Q: The target is an AMP-binding enzyme from Actinomycetes: MIVGRIKDVINRAGEKVSAEEVERQLRTHPAVQDAAVIGVADTVLGERTYAFVVLDQADIRPSAMKEFLRGRGLATYKIPDRLIPVPQLPRTPMGKVDKKALRKLAPAVE

The starting nanobody, numbered sequentially along its chain, is: EVQLVESGGGLVQPGGSLRLSCAASGRTSSISAMGWFRQAPGKGRELVASIWRRRRIRYYPDSVEGRFTISRDNAKRMVYLQMNSLRAEDTAVYYCAAFVSSSPYGLEVYWGQGTQVTVSS

In silico complex, binder last:
């Protein structure tokens, strides 16, 4: 039985990226309080990886975040294409991250 | 409710500069962060700068770092995006956004109507 992983797999230029794996690695960063990862449709890559992060420290550079993930051993194609700091992650009444709400921050082609 | 109005877009040659402005009105005291997003044809919306209300946290993606600067004038309820060394790939509609945390679990985002920036020779 496949449980939830199909919805959380991003197909980026033919490479499969687990949203859960990237979220887990982001949460290990000392400046990251929480993280959610989605795929967003892209005409070049099929999907791009978007990471929404709740930061709890001042000024973090995107390159420092990417270098951190590389230092954790994350393959280059799994490093998020876009990083969006947010004040908090939206959640459903059941307490899960509301990824449908997050997609409104990065809508596909209109 | 928050209303956002952008201005300052236009046509500019590569290497040029533009300054975008965003006027915020309504319940602006509830805004926890503001930012600029852009959307090029065929692509999803991309955050290009953000600035936090209480902490002087500023964020820029690698694609614009060193070229774009966000600033805020709280007295005028304005947010600005200074865009220098513009490139063709910066061509997009630029949107001002306001993030409002209405509850411990809610996040509302308010958008302006957007302003076109075109970089071409």
């Amino acid at each position: 039985m496949i449980v939830g992983r199909i919805k959380d797999v991003i197909n980026r230029a033919g490479e499969k990226v687990s949203a859960e794996e990237v979220e887990r690695q982001l949460r290990t960063h000392p400046a990251v309080q929480d993280a959610a990862v989605i795929g967003v449709a892209d005409t070049v890559l099929g999907e791009r990886t978007y990471a929404f992060v709740v930061l709890d420290q001042a000024d973090i550079r995107p390159s420092a975040m990417k270098e951190f993930l590389r230092g954790r051993g994350l393959a280059t194609y799994k490093i998020p294409d876009r990083l969006i700091p947010v004040p908090q992650l939206p959640r459903t009444p059941m307490g899960k991250v509301d990824k449908k709400a997050l997609r409104k921050l990065a809508p596909a082609v209109e | 409710e928050v209303q956002l109005v952008e201005s300052g877009g236009g046509l500019v040659q590569p290497g040029g500069s533009l300054r975008l402005s965003c006027a915020a009105s309504g319940r602006t005291s509830s805004i926890s962060a503001m930012g600029w997003f852009r959307q090029a044809p065929g692509k999803g919306r991309e955050l290009v700068a953000s600035i936090w209300r209480r902490r002087r946290i500023r964020y820029y993606p690698d694609s614009v770092e060193g070229r774009f600067t966000i600033s805020r004038d709280n007295a005028k309820r304005m947010v600005y995006l200074q865009m220098n060394s513009l490139r063709a790939e910066d061509t997009a509609v630029y949107y001002c956004a306001a993030f409002v945390s209405s509850s411990p679990y809610g996040l509302e985002v308010y958008w302006g109507q957007g302003t076109q920036v075109t970089v071409s020779s």

A: All structures and binding outcomes here come from computational prediction, and none has been measured experimentally.

Q: What does Y105G do in the binder's CDR3?

A: Predicted affinity falls sharply. The tyrosine packs against target R91, and their backbones share a hydrogen bond. Glycine removes the ring and may loosen the loop, and no reliable binding pose emerges.

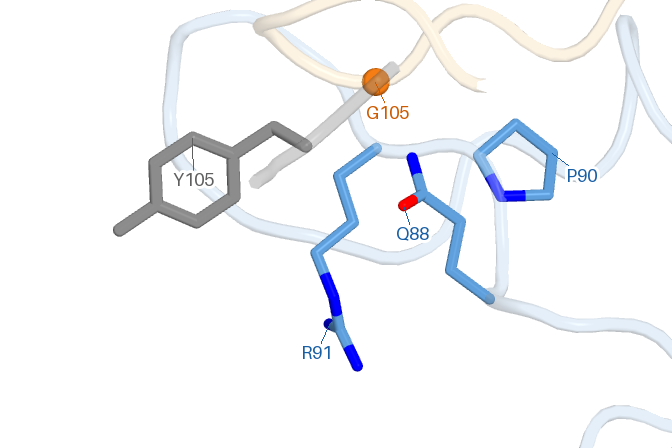
Y105G near target Q88, P90 and R91, with the old side chain gray, the new one orange and target residues blue. Throughout, dashed lines are the polar contacts of just the one model drawn; the text counts only contacts that most of the models share.

Q: And Y59L, in CDR2?

A: It is predicted to destabilize the complex severely. Y59 lies against target P62, L83 and P85 and hydrogen-bonds to the L83 backbone. Leucine lacks both the flat ring and the hydroxyl, which may explain why the docking becomes uncertain.

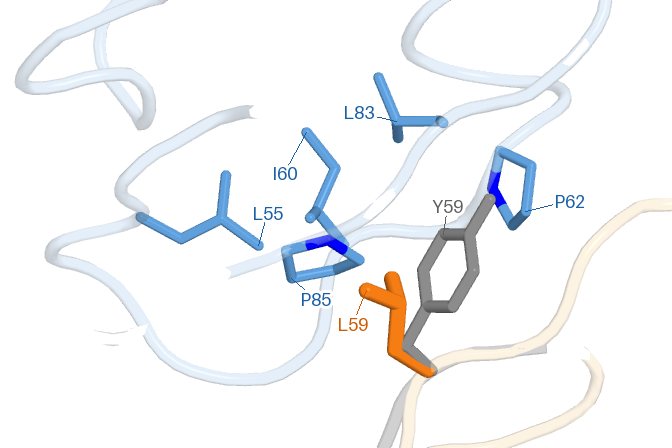
Y59L, overlaid on the incumbent's pose, near target P62, L83 and P85.

Q: How does R55S fare in the same loop?

A: Computed binding goes far down, leaving no dependable pose. The arginine only grazes target L55 and D56, so packing explains little. Losing a positive charge near that aspartate may matter.

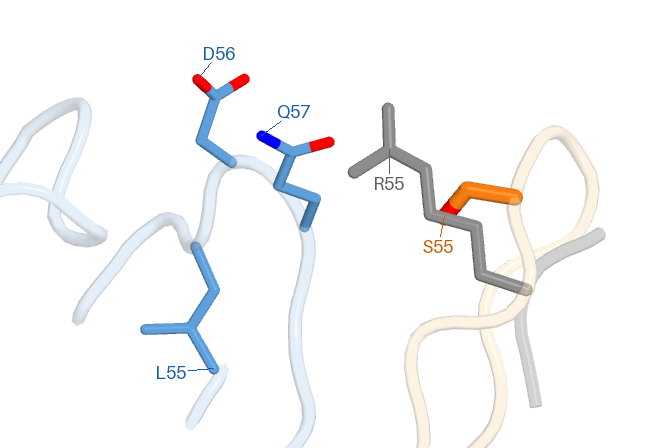
R55S near target L55, D56 and Q57.

Q: What about Y105W?

A: The predicted effect is strongly negative. Tryptophan keeps an aromatic face, yet the tyrosine's contacts with target R91 give way to an uncertain placement. Both shrinking and enlarging this residue hurt the starting design, so its loop may be easily disturbed.

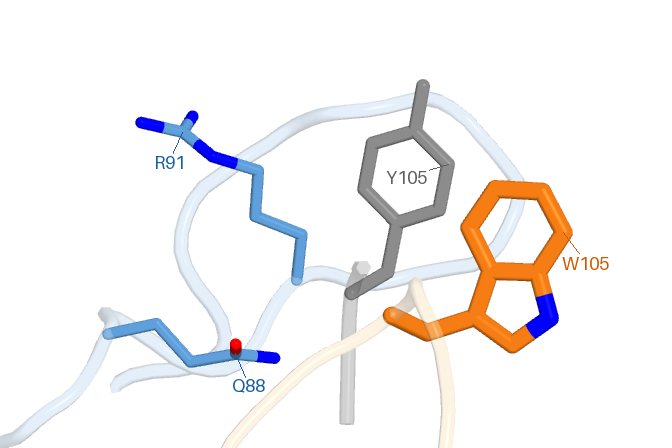
Y105W, overlaid on the incumbent's pose, near target Q88 and R91.

Q: What happens with I57L/Y59I in CDR2?

A: The design is predicted to bind much worse and has no clear pose. In the incumbent, I57 rests on target Q57 and A58, and Y59 on P62, L83 and P85. Losing the ring again is a plausible cause, but the two mutations cannot be separated.

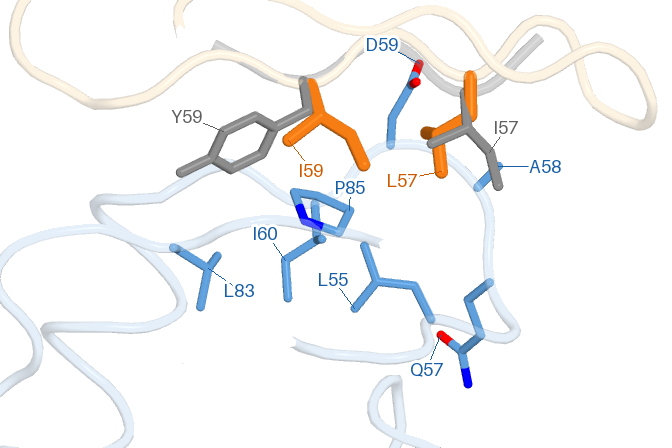
I57L/Y59I, overlaid on the incumbent's pose, near target Q57, A58, L83 and P85.

Q: And R58K, also in CDR2?

A: Predicted affinity drops steeply, and the docking becomes unreliable. R58 only brushes target D59, and lysine keeps the charge, so the contacts do not explain a loss this large.

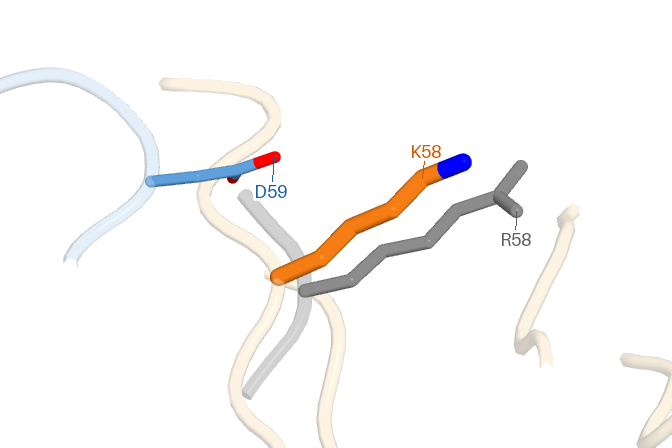
R58K near target D59.

Q: What comes of P104I/Y105L in CDR3?

A: The pair is predicted to destabilize the complex greatly. Binder P104 hydrogen-bonds through its backbone to target Q88, beside the Y105 contact with R91. Removing proline's constraint could reshape this turn, though either mutation may account for the unresolved pose.

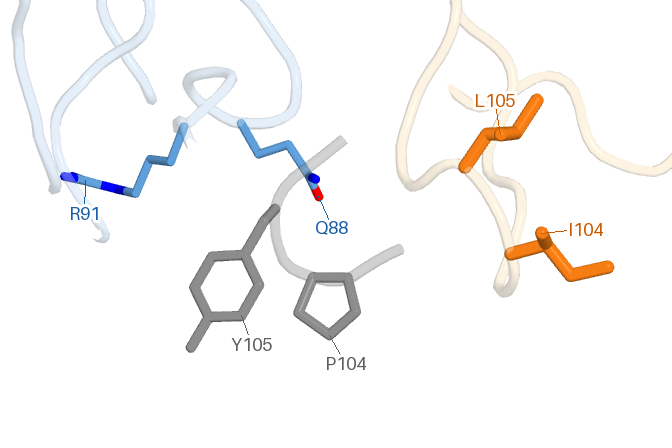
P104I/Y105L, overlaid on the incumbent's pose, near target Q88 and R91.

Q: How about S103T/Y105N?

A: Computed binding goes down heavily, with no trustworthy placement. The backbone of binder S103 also bonds to target Q88. Threonine adds a branch there while asparagine removes the ring from R91, and their shares of the loss are unknown.

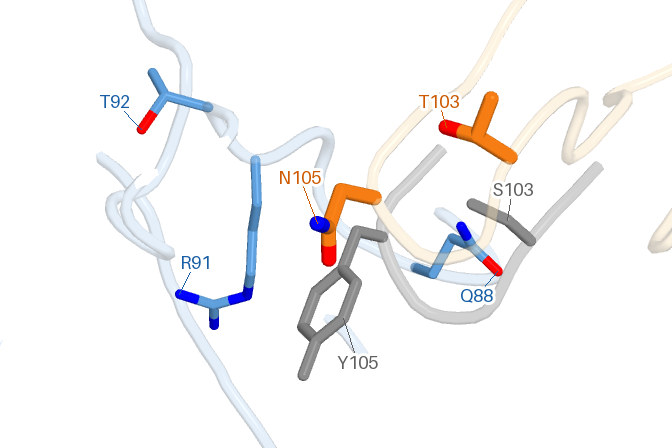
S103T/Y105N near target Q88, R91 and T92.

Q: What does G106D do further along CDR3?

A: It is predicted to bind far worse, without a settled pose. G106 makes another backbone hydrogen bond to target Q88. Glycine allows conformations and close approaches that other residues resist, so aspartate may not fit.

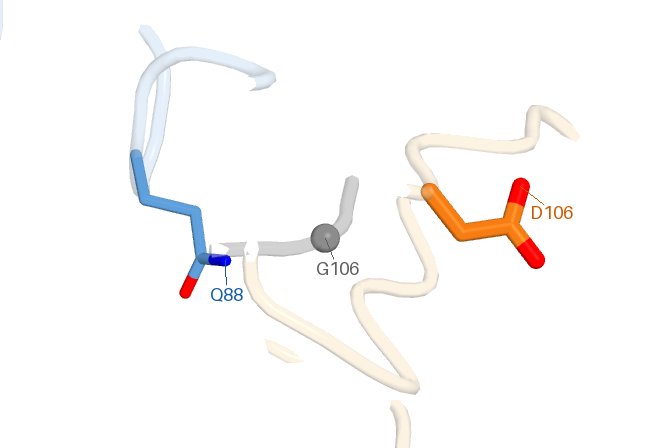
G106D near target Q88.

Q: And S32Y, in CDR1?

A: The predicted effect is large and negative. The small serine sits against target P87. Tyrosine offers a ring to that proline, but no convincing complex forms, perhaps for lack of room.

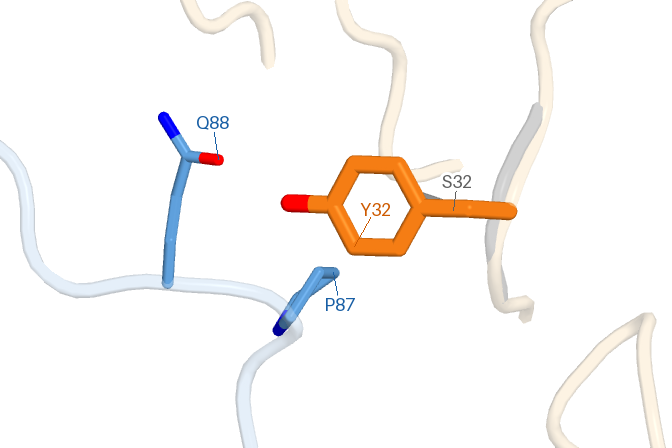
S32Y, overlaid on the incumbent's pose, near target P87 and Q88.

Q: What about R56G/F99W, spanning CDR2 and CDR3?

A: Predicted affinity falls, and the pose is uncertain. Binder R56 has no lasting target contact, while F99 packs against target P87 and L105. Tryptophan might crowd that patch, or glycine might loosen CDR2. The starting design remains the incumbent.

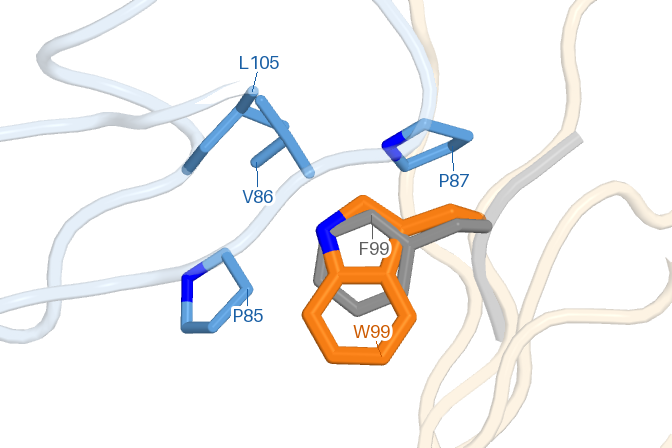
F99W near target P85, V86, P87 and L105.

Q: How does S101V/Y105G fare in CDR3?

A: It is predicted to stabilize the complex and becomes the incumbent. Binder position 101 trades a hydrogen bond to target Q88 for nonpolar packing on P87 and Q88. G105 keeps the backbone bond to R91, which needs no side chain. Elsewhere, binder R55 gains contact with target Q57, and binder I57 leaves A58.

Since Y105G alone is strongly unfavorable, valine makes the difference in this background, probably by anchoring the loop.

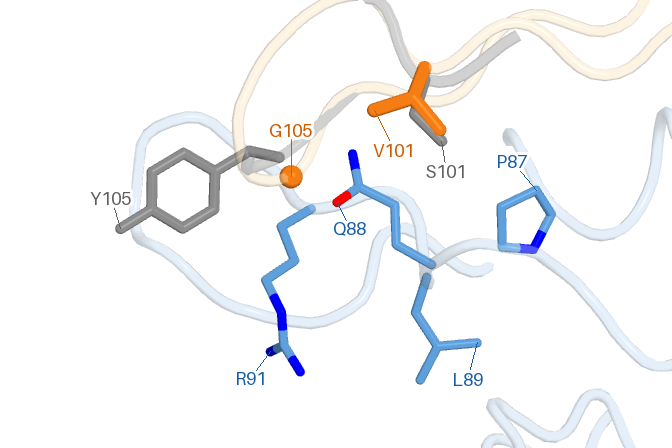
S101V/Y105G near target P87, Q88 and R91.

Q: On that design, what does G105H do?

A: Computed binding is about unchanged, so glycine stays. Histidine keeps the backbone bond and restores packing on target R91, while binder I57 regains A58 and binder R55 loses Q57. With V101 present, a ring here seems to add little.

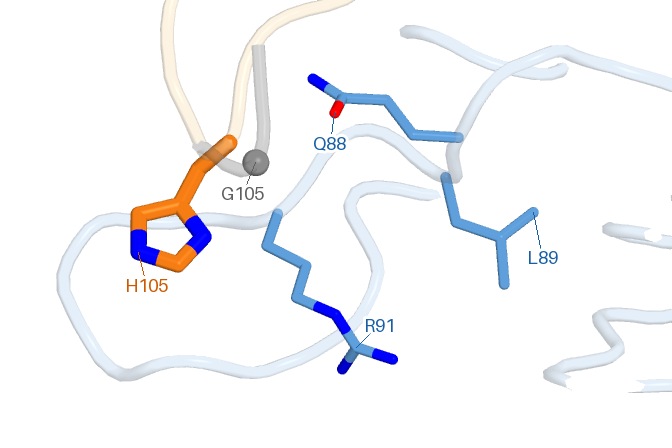
G105H near target Q88, L89 and R91.

Q: And W52S, in CDR2?

A: Predicted affinity rises, and the mutation is kept. Tryptophan covers target P85, V86 and P87, whereas serine makes no persistent contact. Binder Y59 also loses its hydrogen bond to L83. However, binder I57 now reaches target L55, and binder K43 no longer sits near the like-charged target R48. Removing the bulky ring may let the nanobody settle more comfortably, although the lost contacts alone would suggest the opposite.

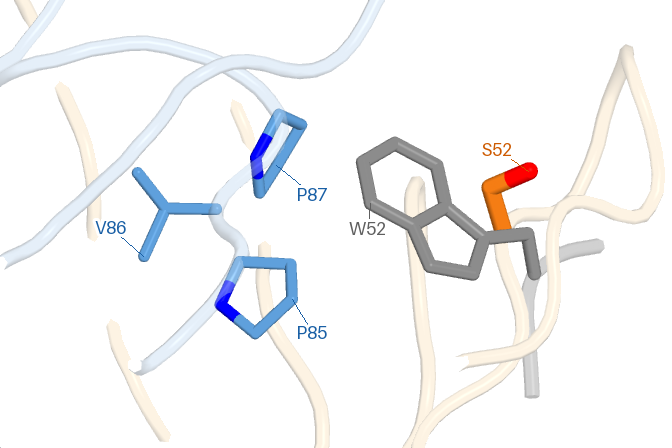
W52S near target P85, V86 and P87.

Q: What about G105R?

A: The predicted effect is neutral, and the incumbent stands. Arginine keeps the backbone bond and packs on target R91 and P93. Binder P104 gains a backbone bond to Q88, while binder E65 loses its packing on R61. Again, extra contact from position 105 brings no clear benefit.

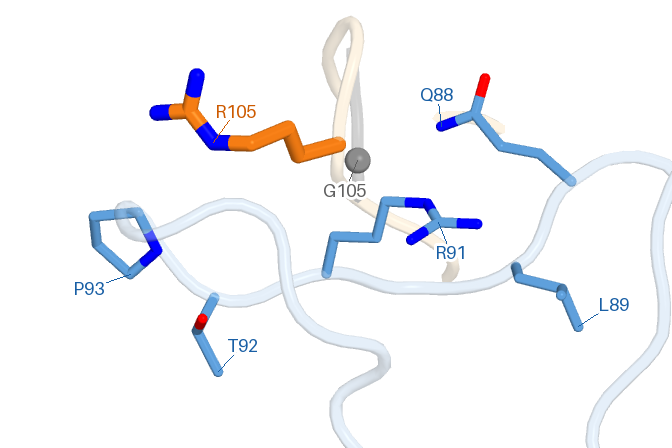
G105R near target Q88, R91 and P93.

Q: What happens with V101S/G106S?

A: The design is predicted to bind much worse and has no reliable pose. It removes the valine that packs on target P87 and Q88 and alters the glycine bonded to Q88. Earlier designs make both mutations suspect, but this one isolates neither.

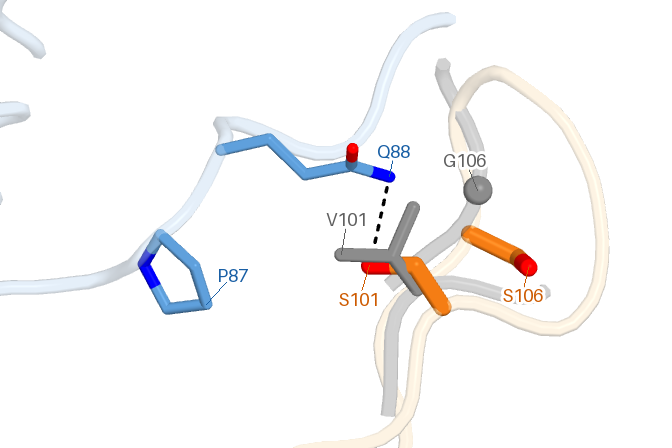
V101S/G106S near target P87 and Q88.

Q: How about I57V/F99I?

A: Computed binding goes down sharply, and the docking is unresolved. Binder I57 lies along target L55 through A58, and F99 rests on P87. Both replacements are hydrophobic but smaller, so either could leave a gap.

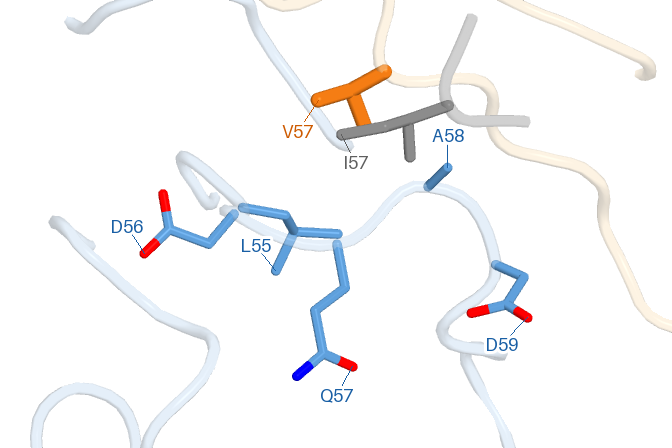
I57V near target L55, D56, Q57 and A58.

Q: And S32G, in CDR1?

A: It is predicted to bind better and becomes the incumbent. Serine packs against target P87, while glycine only skims it. Binder F37 gains contact with target P107 and F99 with I84, as binder L47 leaves I84. Together with S32Y, this suggests that less bulk here helps neighboring residues seat themselves.

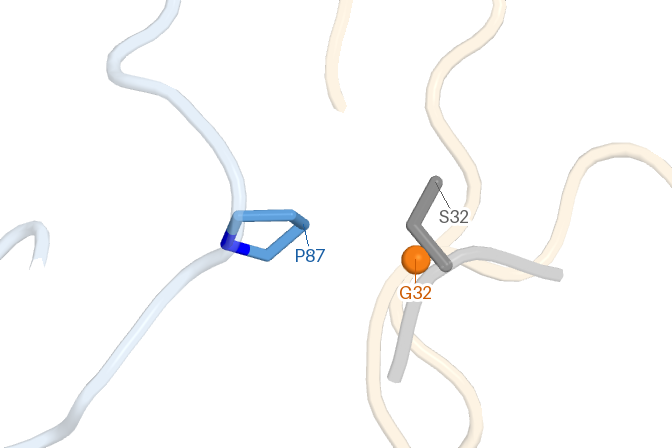
S32G near target P87.

Q: Which design is best overall?

A: The one carrying S32G/W52S/S101V/Y105G, which is predicted to bind far better than the start, with a confidently modelled interface: EVQLVESGGGLVQPGGSLRLSCAASGRTSSIGAMGWFRQAPGKGRELVASISRRRRIRYYPDSVEGRFTISRDNAKRMVYLQMNSLRAEDTAVYYCAAFVVSSPGGLEVYWGQGTQVTVSS

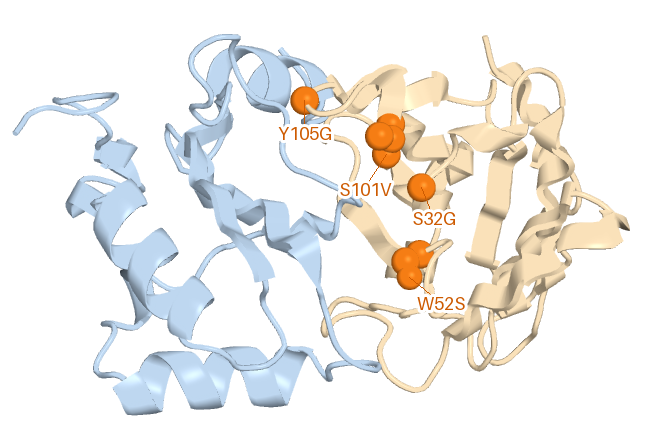
The final complex, with the target pale blue, the binder pale orange and side chains that differ from the start as orange spheres.

Q: What does this target want from a binder?

A: The predictions favor hydrophobic packing along target L83 to P87, supplied by binder F37, Y59, F99, V101 and L107, with A33 also touching P87. Valine at 101 has direct support, and every design that replaces Y59 or F99 fares worse, though F99 never changes alone.

Target Q88 and R91 take backbone hydrogen bonds from binder S103, G105 and G106. Glycine looks preferable at 106, while 105 accepts glycine, histidine or arginine once V101 is present.

Around the target's acidic loop, the predictions favor keeping arginine at binder 55 and 58, which form salt bridges with target D56 and D59 in the final model, with binder I57 packed alongside. Binder D62 adds a salt bridge to target K66.

They disfavor bulk at binder 32 and 52, beside target P87, and replacing R58 even with lysine. Close fit appears to matter more here than adding contact.